# Reshaping an antibody interface against Chitinivorax bacterioferritin-associated ferredoxin

The starting design is an antibody Fv that sits across a helical patch and neighbouring loops of bacterioferritin-associated ferredoxin from Chitinivorax.

Target: MSVLIIDRCVCRQRTFAELLQVALEWDGDVDCVMLLTGAGLQCGRCRPWLRQALQQRVPEIVVDLAGQRDATVLVAHFSNPSSTP

Starting design: VH: QVQLVQSGAEVKKPGASVKVSCKASGYTFTDYFIHWVRQAPGQGLEWMGTIHPKSGKTNYAQKFQGRVSMTRDTSTSTVYMELSSLRYEDTAVYYCARFAPWGSPEEDEDNDDNRDYWGQGTLVTVSS VL: QSVLTQPASVSGSPGQSITISCTGTSSEFRYDNSVSWYQQHPGKAPKLMIYEVSKRPSGVSSRFSGSKSGNTASLTISGLQAEDEADYYCFSLDSKIRFVFGGGTKLTVL

Predicted structure:
């Protein structure tokens, strides 16, 4: 288990692909996108990768788990997406 | 301390335009969206559009697309809403407001006793 | 254009509980936890009573509560008091990042 792909704010069920479109429409940074959609405003865990995804204009971030202090927590959070509201 | 102060009431003829101002104070103007909401006499609240003061970008309700223009002046912390081709049914109170549908996990929940701030409203009367 | 559906009026007696419904389409409730409720007394600007479906801002009485099931949100006022007589509006964020108000409900306290 060496990489995790992060492509959404799980707590709000917002994909980074959707959020990129919002950012482009509003010419907005991560703060603008969060205020409009609620992404990152429930649990906050996706914020660093959302910021990175918006800056790099990519729909997902590949995270090397060897460099992560909280890898087990990240895997549990992002590998178990809620399928209900 | 947060305040939104709007320009005064206006009387306009059909076909004219009106421009309402909303001066913000007590917070960092470019950090928050400003919305325009109107209410005709005896009627409900109607969202007209939103402006992002940092970028100047806007999003308008479909009903007003082509007739409404929202702008801002960051040097005076003021937003403007201009409605053109006025009709009798545009008679309403026009509000500017700072609101968001979401709470912040980093916000002190005891110190934010009201997430919304509304201007006092501007009556625009369209009359011949 | 798009308007969330509310009953035109509801009434109750002091001390009773009442519930105001707010129904929208899936598109109007795309951001399912974006539901807010506003109270408006005559001649006043609206006041936020509930946000994110069920959260109360500081200073709002615990007699006001909110819930949502499917595409219907509800505002419940318990222990009804004379000052609760007002217009109530629900509000949501739709699939195009546009804001949608309900048609409004006049609450009468008998």
């Amino acid at each position: 288990m060496s990489v995790l792909i992060i492509d959404r704010c799980v707590c709000r069920q917002r994909t980074f692909a959707e959020l990129l479109q919002v950012a482009l429409e509003w010419d907005g940074d991560v703060d603008c996108v969060m205020l409009l959609t609620g992404a990152g405003l429930q649990c906050g865990r996706c914020r660093p990768w959302l910021r990175q995804a918006l800056q790099q204009r990519v729909p997902e971030i590949v995270v090397d788990l060897a460099g992560q202090r909280d890898a087990t927590v990240l895997v549990a959070h992002f590998s178990n997406p809620s399928s209900t509201p | 301390q947060v305040q939104l102060v709007q320009s005064g009431a206006e009387v306009k003829k059909p076909g004219a335009s009106v421009k309402v101002s909303c001066k913000a104070s007590g917070y960092t103007f470019t950090d928050y969206f400003i919305h325009w909401v109107r209410q005709a006499p005896g009627q409900g609240l109607e969202w007209m559009g939103t402006i992002h003061p940092k970028s100047g970008k806007t999003n308008y309700a479909q009903k007003f697309q082509g007739r409404v223009s929202m702008t801002r002046d960051t040097s005076t912390s003021t937003v403007y809403m201009e409605l053109s081709s006025l009709r009798y049914e545009d008679t309403a109170v026009y509000y500017c407001a700072r609101f968001a549908p979401w709470g912040s996990p980093e916000e002190d929940e005891d110190n934010d006793d009201n997430r919304d701030y509304w201007g006092q409203g501007t009556l625009v009367t369209v009359s011949s | 254009q798009s308007v969330l559906t509310q009953p035109a009026s509801v009434s109750g007696s002091p001390g009773q509980s009442i519930t105001i419904s707010c129904t929208g389409t899936s598109s109007e409730f795309r951001y399912d936890n974006s539901v807010s409720w506003y109270q408006q007394h005559p001649g006043k600007a609206p006041k936020l009573m509930i946000y994110e479906v069920s959260k109360r801002p500081s200073g709002v009485s615990s007699r006001f509560s909110g819930s949502k099931s499917g595409n219907t949100a509800s505002l419940t006022i318990s222990g009804l008091q004379a000052e609760d007589e007002a217009d109530y509006y629900c509000f949501s964020l739709d699939s195009k990042i546009r804001f949608v108000f309900g048609g409004g409900t006049k609450l009468t306290v008998l």

All structures and binding outcomes here are computed predictions, not measurements. H: and L: mark the binder's heavy and light chains, each numbered sequentially; unprefixed residues belong to the target.

H:Phe33 rests against Trp26, Cys32, Leu35 and Leu36. H:Trp102 lies against Arg12, Thr37, Gly38 and Leu41 and hydrogen-bonds to the backbone of Leu35 and Leu36. Around them, salt bridges join H:Lys54 to Asp29, L:Arg30 to Glu18 and L:Glu52 to Arg12. Each round is compared with the working design, the best so far.

## Round 1: H:Asp31Tyr + H:Phe33Tyr + H:Glu106Asp

With these substitutions present, the binder's hold is predicted to loosen sharply. Originally H:Asp31 only grazes Leu35 and H:Glu106 has no lasting contact, so suspicion falls on the hydroxyl added at H:33, in a hydrophobic patch. No reliable pose emerges to confirm that.

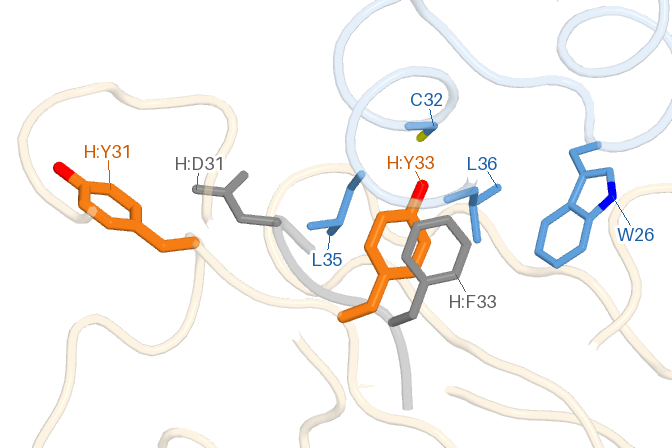
H:Phe33Tyr and H:Asp31Tyr, with old side chains gray, new ones orange, and target Trp26, Cys32, Leu35 and Leu36 blue. Throughout, dashed lines are the polar contacts of just the one model drawn; a bond that most other predictions lack is treated as absent in the text.

## Round 2: H:Phe33Ile + H:Lys57Arg

With this pair, the binder is expected to bind far less avidly. Branching near the backbone may make isoleucine a poor fit at H:33, but H:Lys57, which touches Trp26 and Asp27, changes too. The variant cannot be placed reliably, leaving the cause open.

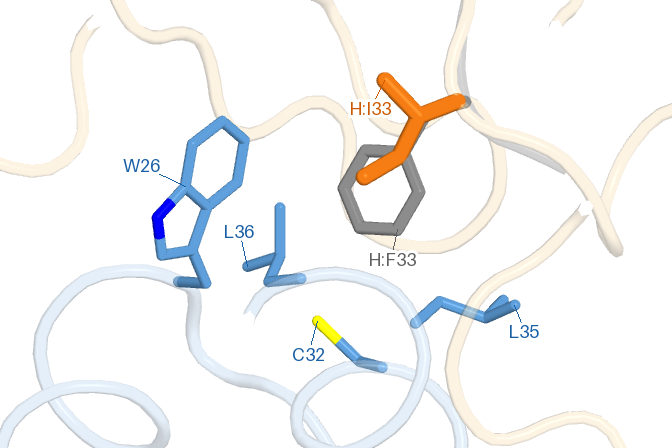
H:Phe33Ile overlaid on the earlier pose, with Trp26, Cys32, Leu35 and Leu36.

## Round 3: H:Lys57Ser + H:Asn59Tyr + L:Leu93Phe

Predicted affinity after these substitutions is reduced. Both original CDR-H2 residues lean on Trp26, while L:Leu93 skims Leu36. Shortening one neighbour of Trp26 and enlarging another may spoil its seat, though the new pose is uncertain.

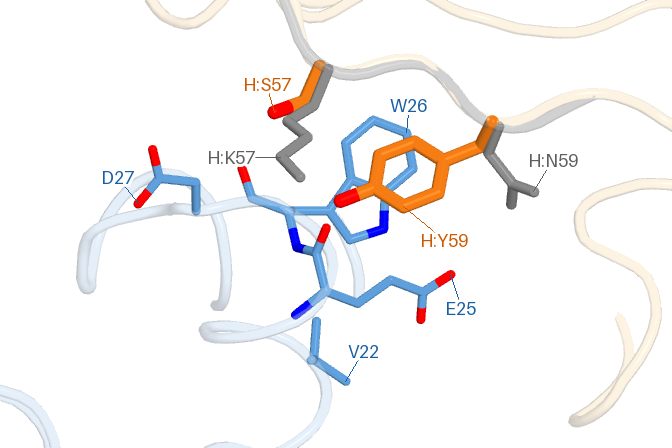
H:Asn59Tyr and H:Lys57Ser overlaid on the earlier pose, with Val22, Glu25, Trp26 and Asp27.

## Round 4: H:Ser55Gly + H:Thr58Tyr

With these CDR-H2 substitutions installed, the model predicts an inferior binder. Glycine gives up serine's hydrogen bond to the Trp26 backbone, and H:His52 also loses its packing there. Tyrosine, like threonine before it, only brushes Trp26, apparently offering little in return.

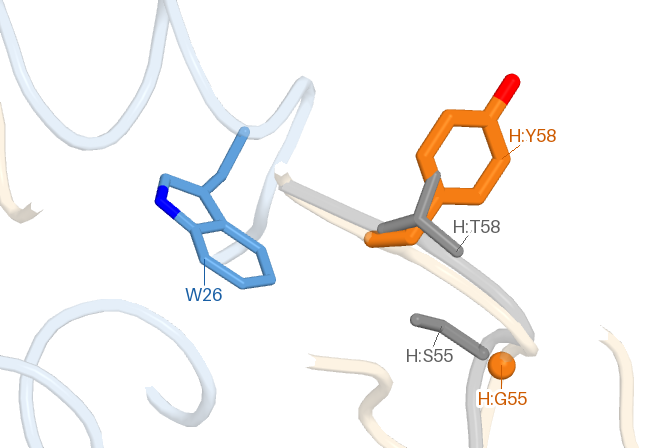
H:Ser55Gly and H:Thr58Tyr near Trp26, with the old binder overlaid on the new pose.

## Round 5: H:Trp102Tyr + L:Glu52Thr

The model suggests that this pair leaves affinity lower than before. It shrinks the central CDR-H3 ring and removes the CDR-L2 charge paired with Arg12. Either could hurt, and there is no dependable pose to inspect.

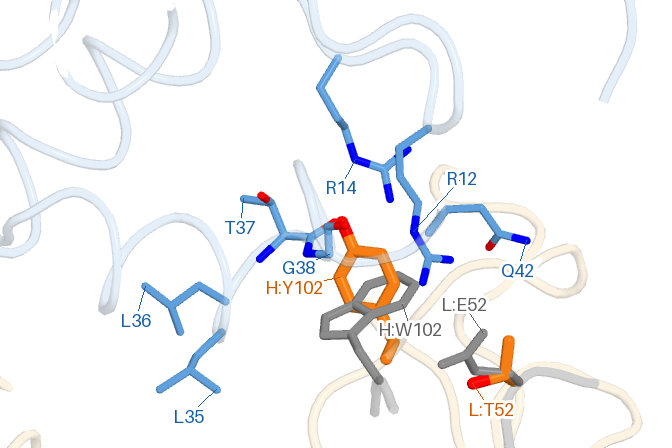
H:Trp102Tyr and L:Glu52Thr overlaid on the earlier pose, with target residues including Arg12, Leu35 and Thr37.

## Round 6: H:His52Tyr + H:Gly103Lys + H:Glu106Gly

Computed binding after these substitutions is better than the starting design's, and all three carry forward. H:Tyr52 keeps histidine's contacts with Trp26 and Cys32, H:Lys103 grazes Leu35 and Leu41, and H:106 stays unengaged. Nearby H:Pro105 gains packing against Asp31, Met34 and Leu35, although H:Ser55 loses its hydrogen bond. CDR-H3 may be settling more snugly, but no single substitution can be credited.

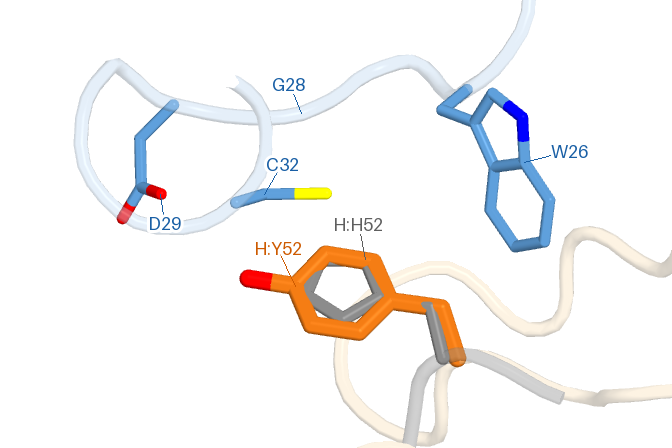
H:His52Tyr with Trp26, Gly28, Asp29 and Cys32.

## Round 7: H:Tyr32Phe + H:Ser55Arg + L:Ile97Pro

Provided all three are present, the predicted hold stays about the same, so the working design stands. H:Arg55 pairs with Asp29, L:Pro97 adds Val22 to the existing Leu36 contact, and H:32 remains unengaged. Packing lost by H:Trp102 and H:Pro105 may cancel these gains.

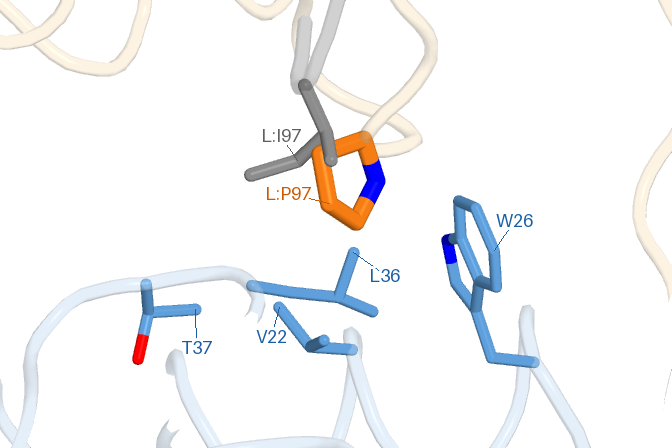
L:Ile97Pro with Val22, Trp26, Leu36 and Thr37.

## Round 8: H:Ser55Arg + L:Ser95Arg

With these arginines, the modelled binder may well bind less avidly. Both reach further than the serines: H:Arg55 hydrogen-bonds to the Asp27 backbone, and L:Arg95, in CDR-L3, engages Glu18 and the Gln13 backbone. However, L:Arg95 also approaches positively charged Arg14, while H:Phe33 and H:Pro105 shed packing, which plausibly outweighs the new bonds.

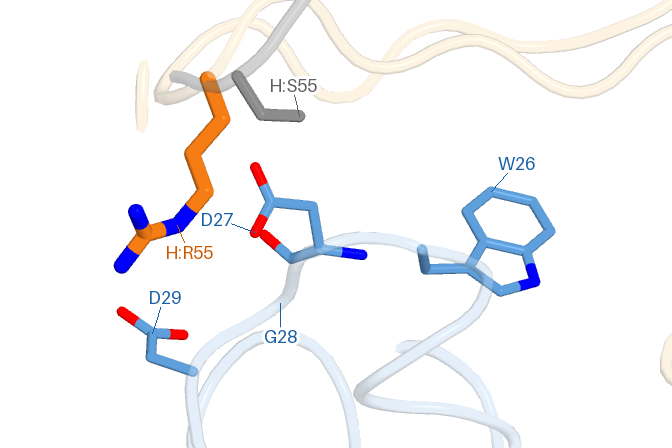
H:Ser55Arg with Trp26, Asp27, Gly28 and Asp29.

## Round 9: H:Phe33Leu + H:Lys54Arg

Predicted affinity after this pair is improved, and both join the working design. In CDR-H1, leucine keeps Leu35 and Leu36 while releasing Trp26 and Cys32. Arginine's broad charged group bridges Asp29 and Asp31, where lysine reaches only Asp29, and H:Tyr52 now also rests against Asp29. The extra salt bridge is a plausible cause, though leucine may contribute.

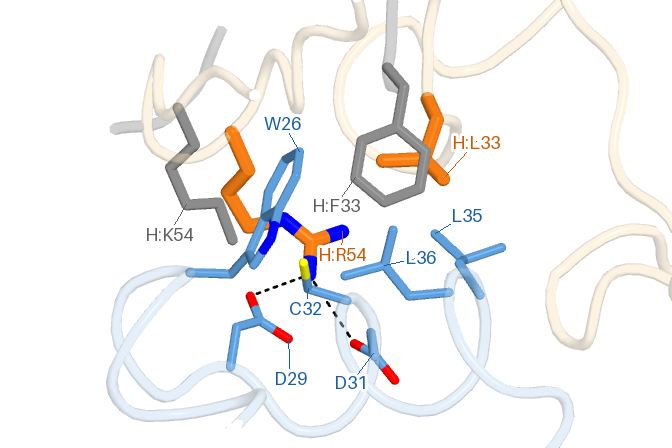
H:Phe33Leu and H:Lys54Arg with Trp26, Asp29, Asp31, Cys32, Leu35 and Leu36.

## Round 10: H:Ser55Arg + L:Ser95Arg

Installed on the updated working design, this pair is predicted to give an inferior binder. H:Arg55 forms a salt bridge with Asp27, which serine only grazes. L:Arg95 again reaches Glu18 beside Arg14, and both L:Tyr31 and L:Asn33 lose their Arg14 contacts, suggesting that the added charge disturbs this spot.

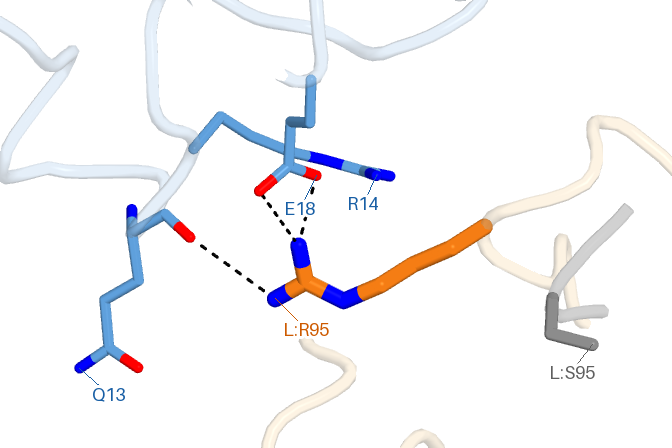
L:Ser95Arg with Gln13, Arg14 and Glu18.

## Round 11: H:Asn59Ile + H:Trp102Glu

The model suggests that these substitutions leave affinity far lower. Glutamate puts a charge where tryptophan offers a broad surface to Thr37, Gly38 and Leu41, while isoleucine alters a neighbour of Trp26. Losing the ring seems the likelier cause, but no trustworthy pose results.

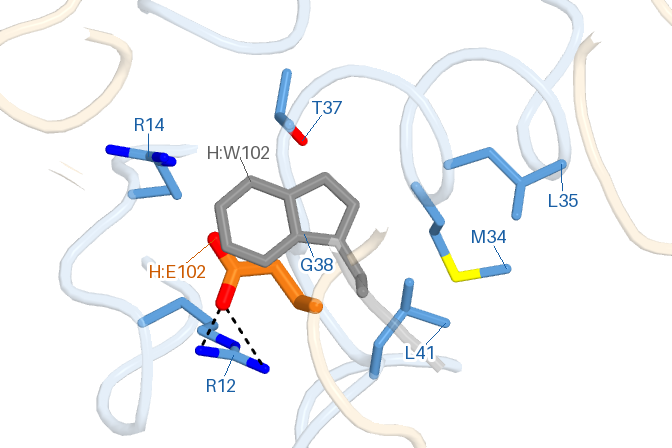
H:Trp102Glu with target residues including Arg12, Leu35, Thr37, Gly38 and Leu41.

## Round 12: H:Arg54Trp + H:Trp102Phe + L:Leu93Phe

Predicted binding after these substitutions is far worse than the working design's. H:54 loses the charge serving Asp29 and Asp31, phenylalanine cannot reproduce tryptophan's side-chain hydrogen bonding at H:102, and L:93 grows near Leu36. With the pose unresolved, their effects cannot be separated.

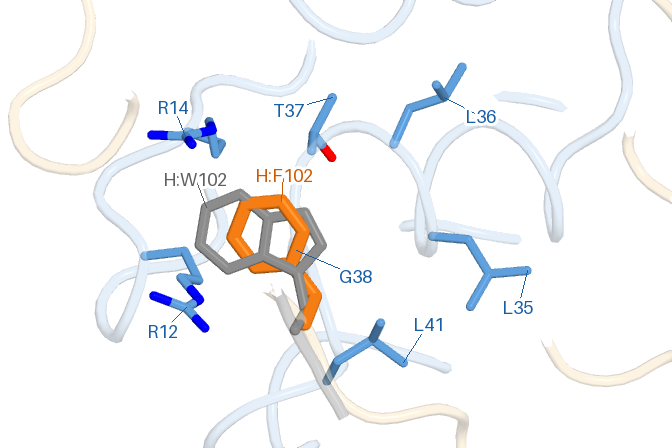
H:Trp102Phe with target residues including Arg12, Leu35, Thr37, Gly38 and Leu41.

## Round 13: H:Ser55Arg + L:Asn33Asp + L:Ser95Arg

Provided all three are present, the hold is predicted to tighten, and they carry forward. In CDR-L1, aspartate replaces asparagine's hydrogen bond to Arg14 with salt bridges to Arg12 and Arg14. L:Tyr31 gains packing against Glu18 and Thr37, although H:Tyr52 leaves Trp26 and L:Lys55 nears the like-charged Arg12.

Only L:Asn33Asp distinguishes this variant from round 10, so it accounts for the reversal, probably by complementing the target's basic patch. H:Arg55 now merely brushes the target, and L:Arg95 has no lasting contact.

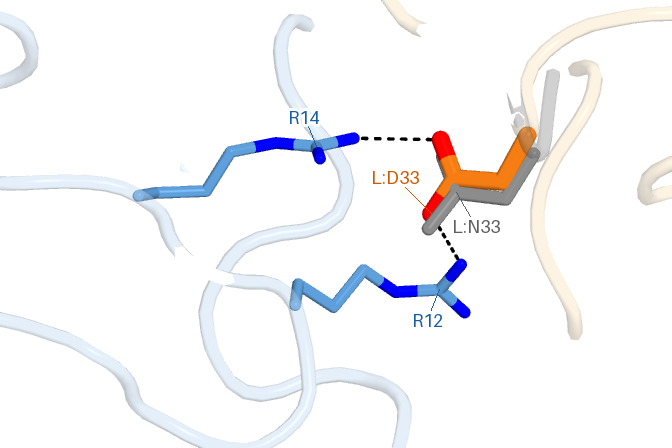
L:Asn33Asp with Arg12 and Arg14.

## Round 14: H:Arg55Gly + L:Arg30Ile + L:Tyr31Phe

With these substitutions, the binder is expected to bind less avidly. Glu18 loses both its salt bridge from L:Arg30 and its hydrogen bond from L:Tyr31, although phenylalanine still touches Arg14 and Thr37. H:Gly55 makes no lasting contact, and nearby H:Tyr52 and H:Arg54 lose their polar bonds to Asp29. Either site could explain the decline.

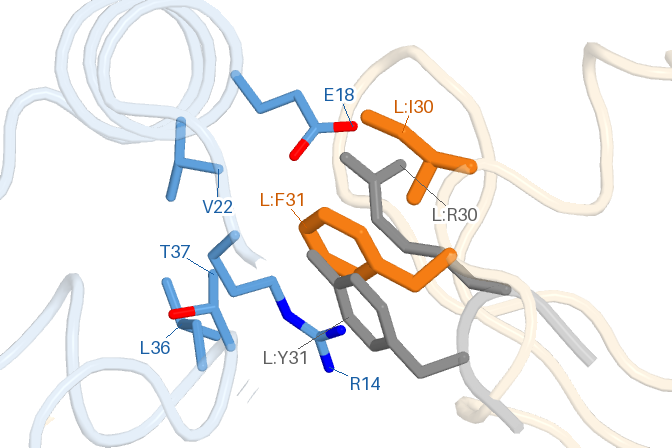
L:Tyr31Phe and L:Arg30Ile with Arg14, Glu18, Val22, Leu36 and Thr37.

## Round 15: H:Trp102Thr + L:Tyr31Trp

Computed affinity after this pair is greatly reduced. Small threonine keeps none of H:Trp102's contacts, probably the main cost. L:Trp31 reaches Val22 but lacks tyrosine's hydrogen bond to Glu18, and Asp29 exchanges H:Tyr52 and H:Arg54 for H:Arg55.

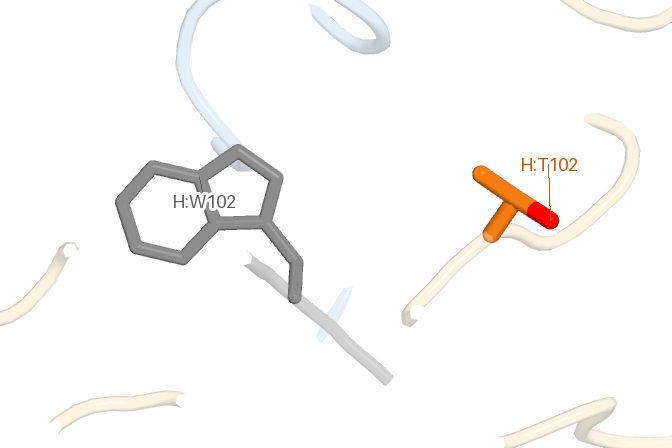
H:Trp102Thr, with the old binder overlaid on the new pose.

## Round 16: H:Tyr32Phe + L:Tyr31Ile

With this pair installed, the binder is predicted to prove inferior. H:32 skims Leu35 with either ring, whereas L:Ile31 loses tyrosine's contacts with Arg14, Glu18 and Thr37. Isoleucine's shorter reach and missing hydroxyl are the likely explanation.

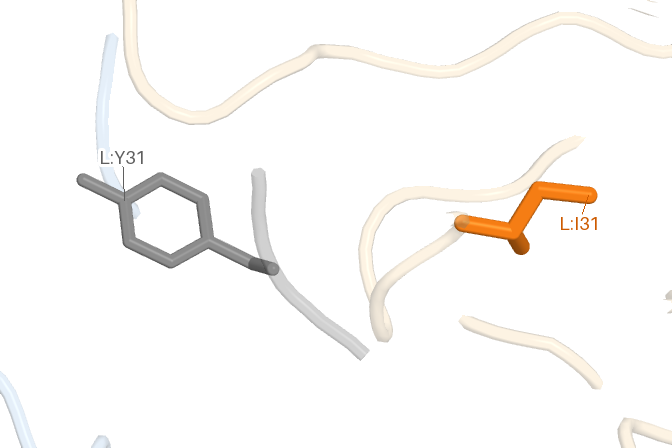
L:Tyr31Ile, with the old binder overlaid on the new pose.

## Round 17: H:Tyr32Phe + L:Lys96Asn + L:Ile97Pro

The model suggests that these substitutions leave affinity about where it was, and they are not kept. H:Phe32 and L:Asn96 only graze the target. Proline retains Leu36 and trades Val22 for Trp26, apparently an even hydrophobic exchange.

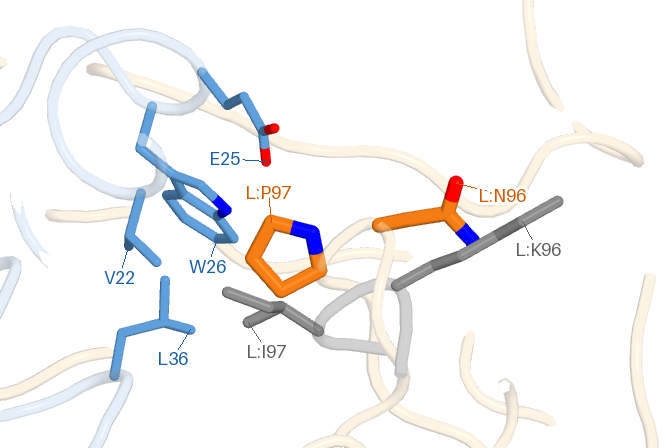
L:Ile97Pro and L:Lys96Asn with Val22, Glu25, Trp26 and Leu36.

## The final design

The best design comes from round 13: VH: QVQLVQSGAEVKKPGASVKVSCKASGYTFTDYLIHWVRQAPGQGLEWMGTIYPRRGKTNYAQKFQGRVSMTRDTSTSTVYMELSSLRYEDTAVYYCARFAPWKSPGEDEDNDDNRDYWGQGTLVTVSS VL: QSVLTQPASVSGSPGQSITISCTGTSSEFRYDDSVSWYQQHPGKAPKLMIYEVSKRPSGVSSRFSGSKSGNTASLTISGLQAEDEADYYCFSLDRKIRFVFGGGTKLTVL

It carries H:Phe33Leu + H:His52Tyr + H:Lys54Arg + H:Ser55Arg + H:Gly103Lys + H:Glu106Gly + L:Asn33Asp + L:Ser95Arg. Its predicted binding is far better than the start's, with moderate confidence in the modelled interface.

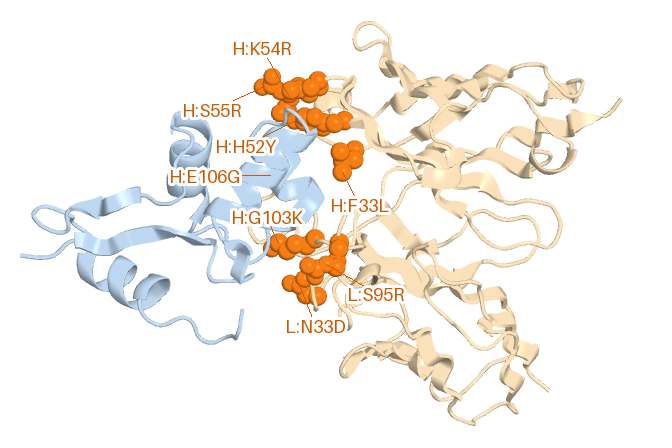
The final complex, with the target pale blue, the binder pale orange and substituted side chains as orange spheres.

## What this target wants

The predictions favor a hydrophobic centre: tryptophan at H:102 against Thr37, Gly38 and Leu41, leucine at H:33 against Leu35 and Leu36, and isoleucine or proline at L:97. On the flanks, they favor complementary charges and hydrogen bonds. That means arginine at H:54 for Asp29 and Asp31, tyrosine at H:52 for Asp29, acidic L:33 and L:52 for the Arg12/Arg14 patch, and arginine at L:30 with tyrosine at L:31 for Glu18.

They argue against replacing H:Trp102 or L:Tyr31, putting tyrosine or isoleucine at H:33, and adding positive charge near Arg14 without an acidic partner. Because substitutions come in groups, most of these preferences are inferences; aspartate at L:33 has the most direct support.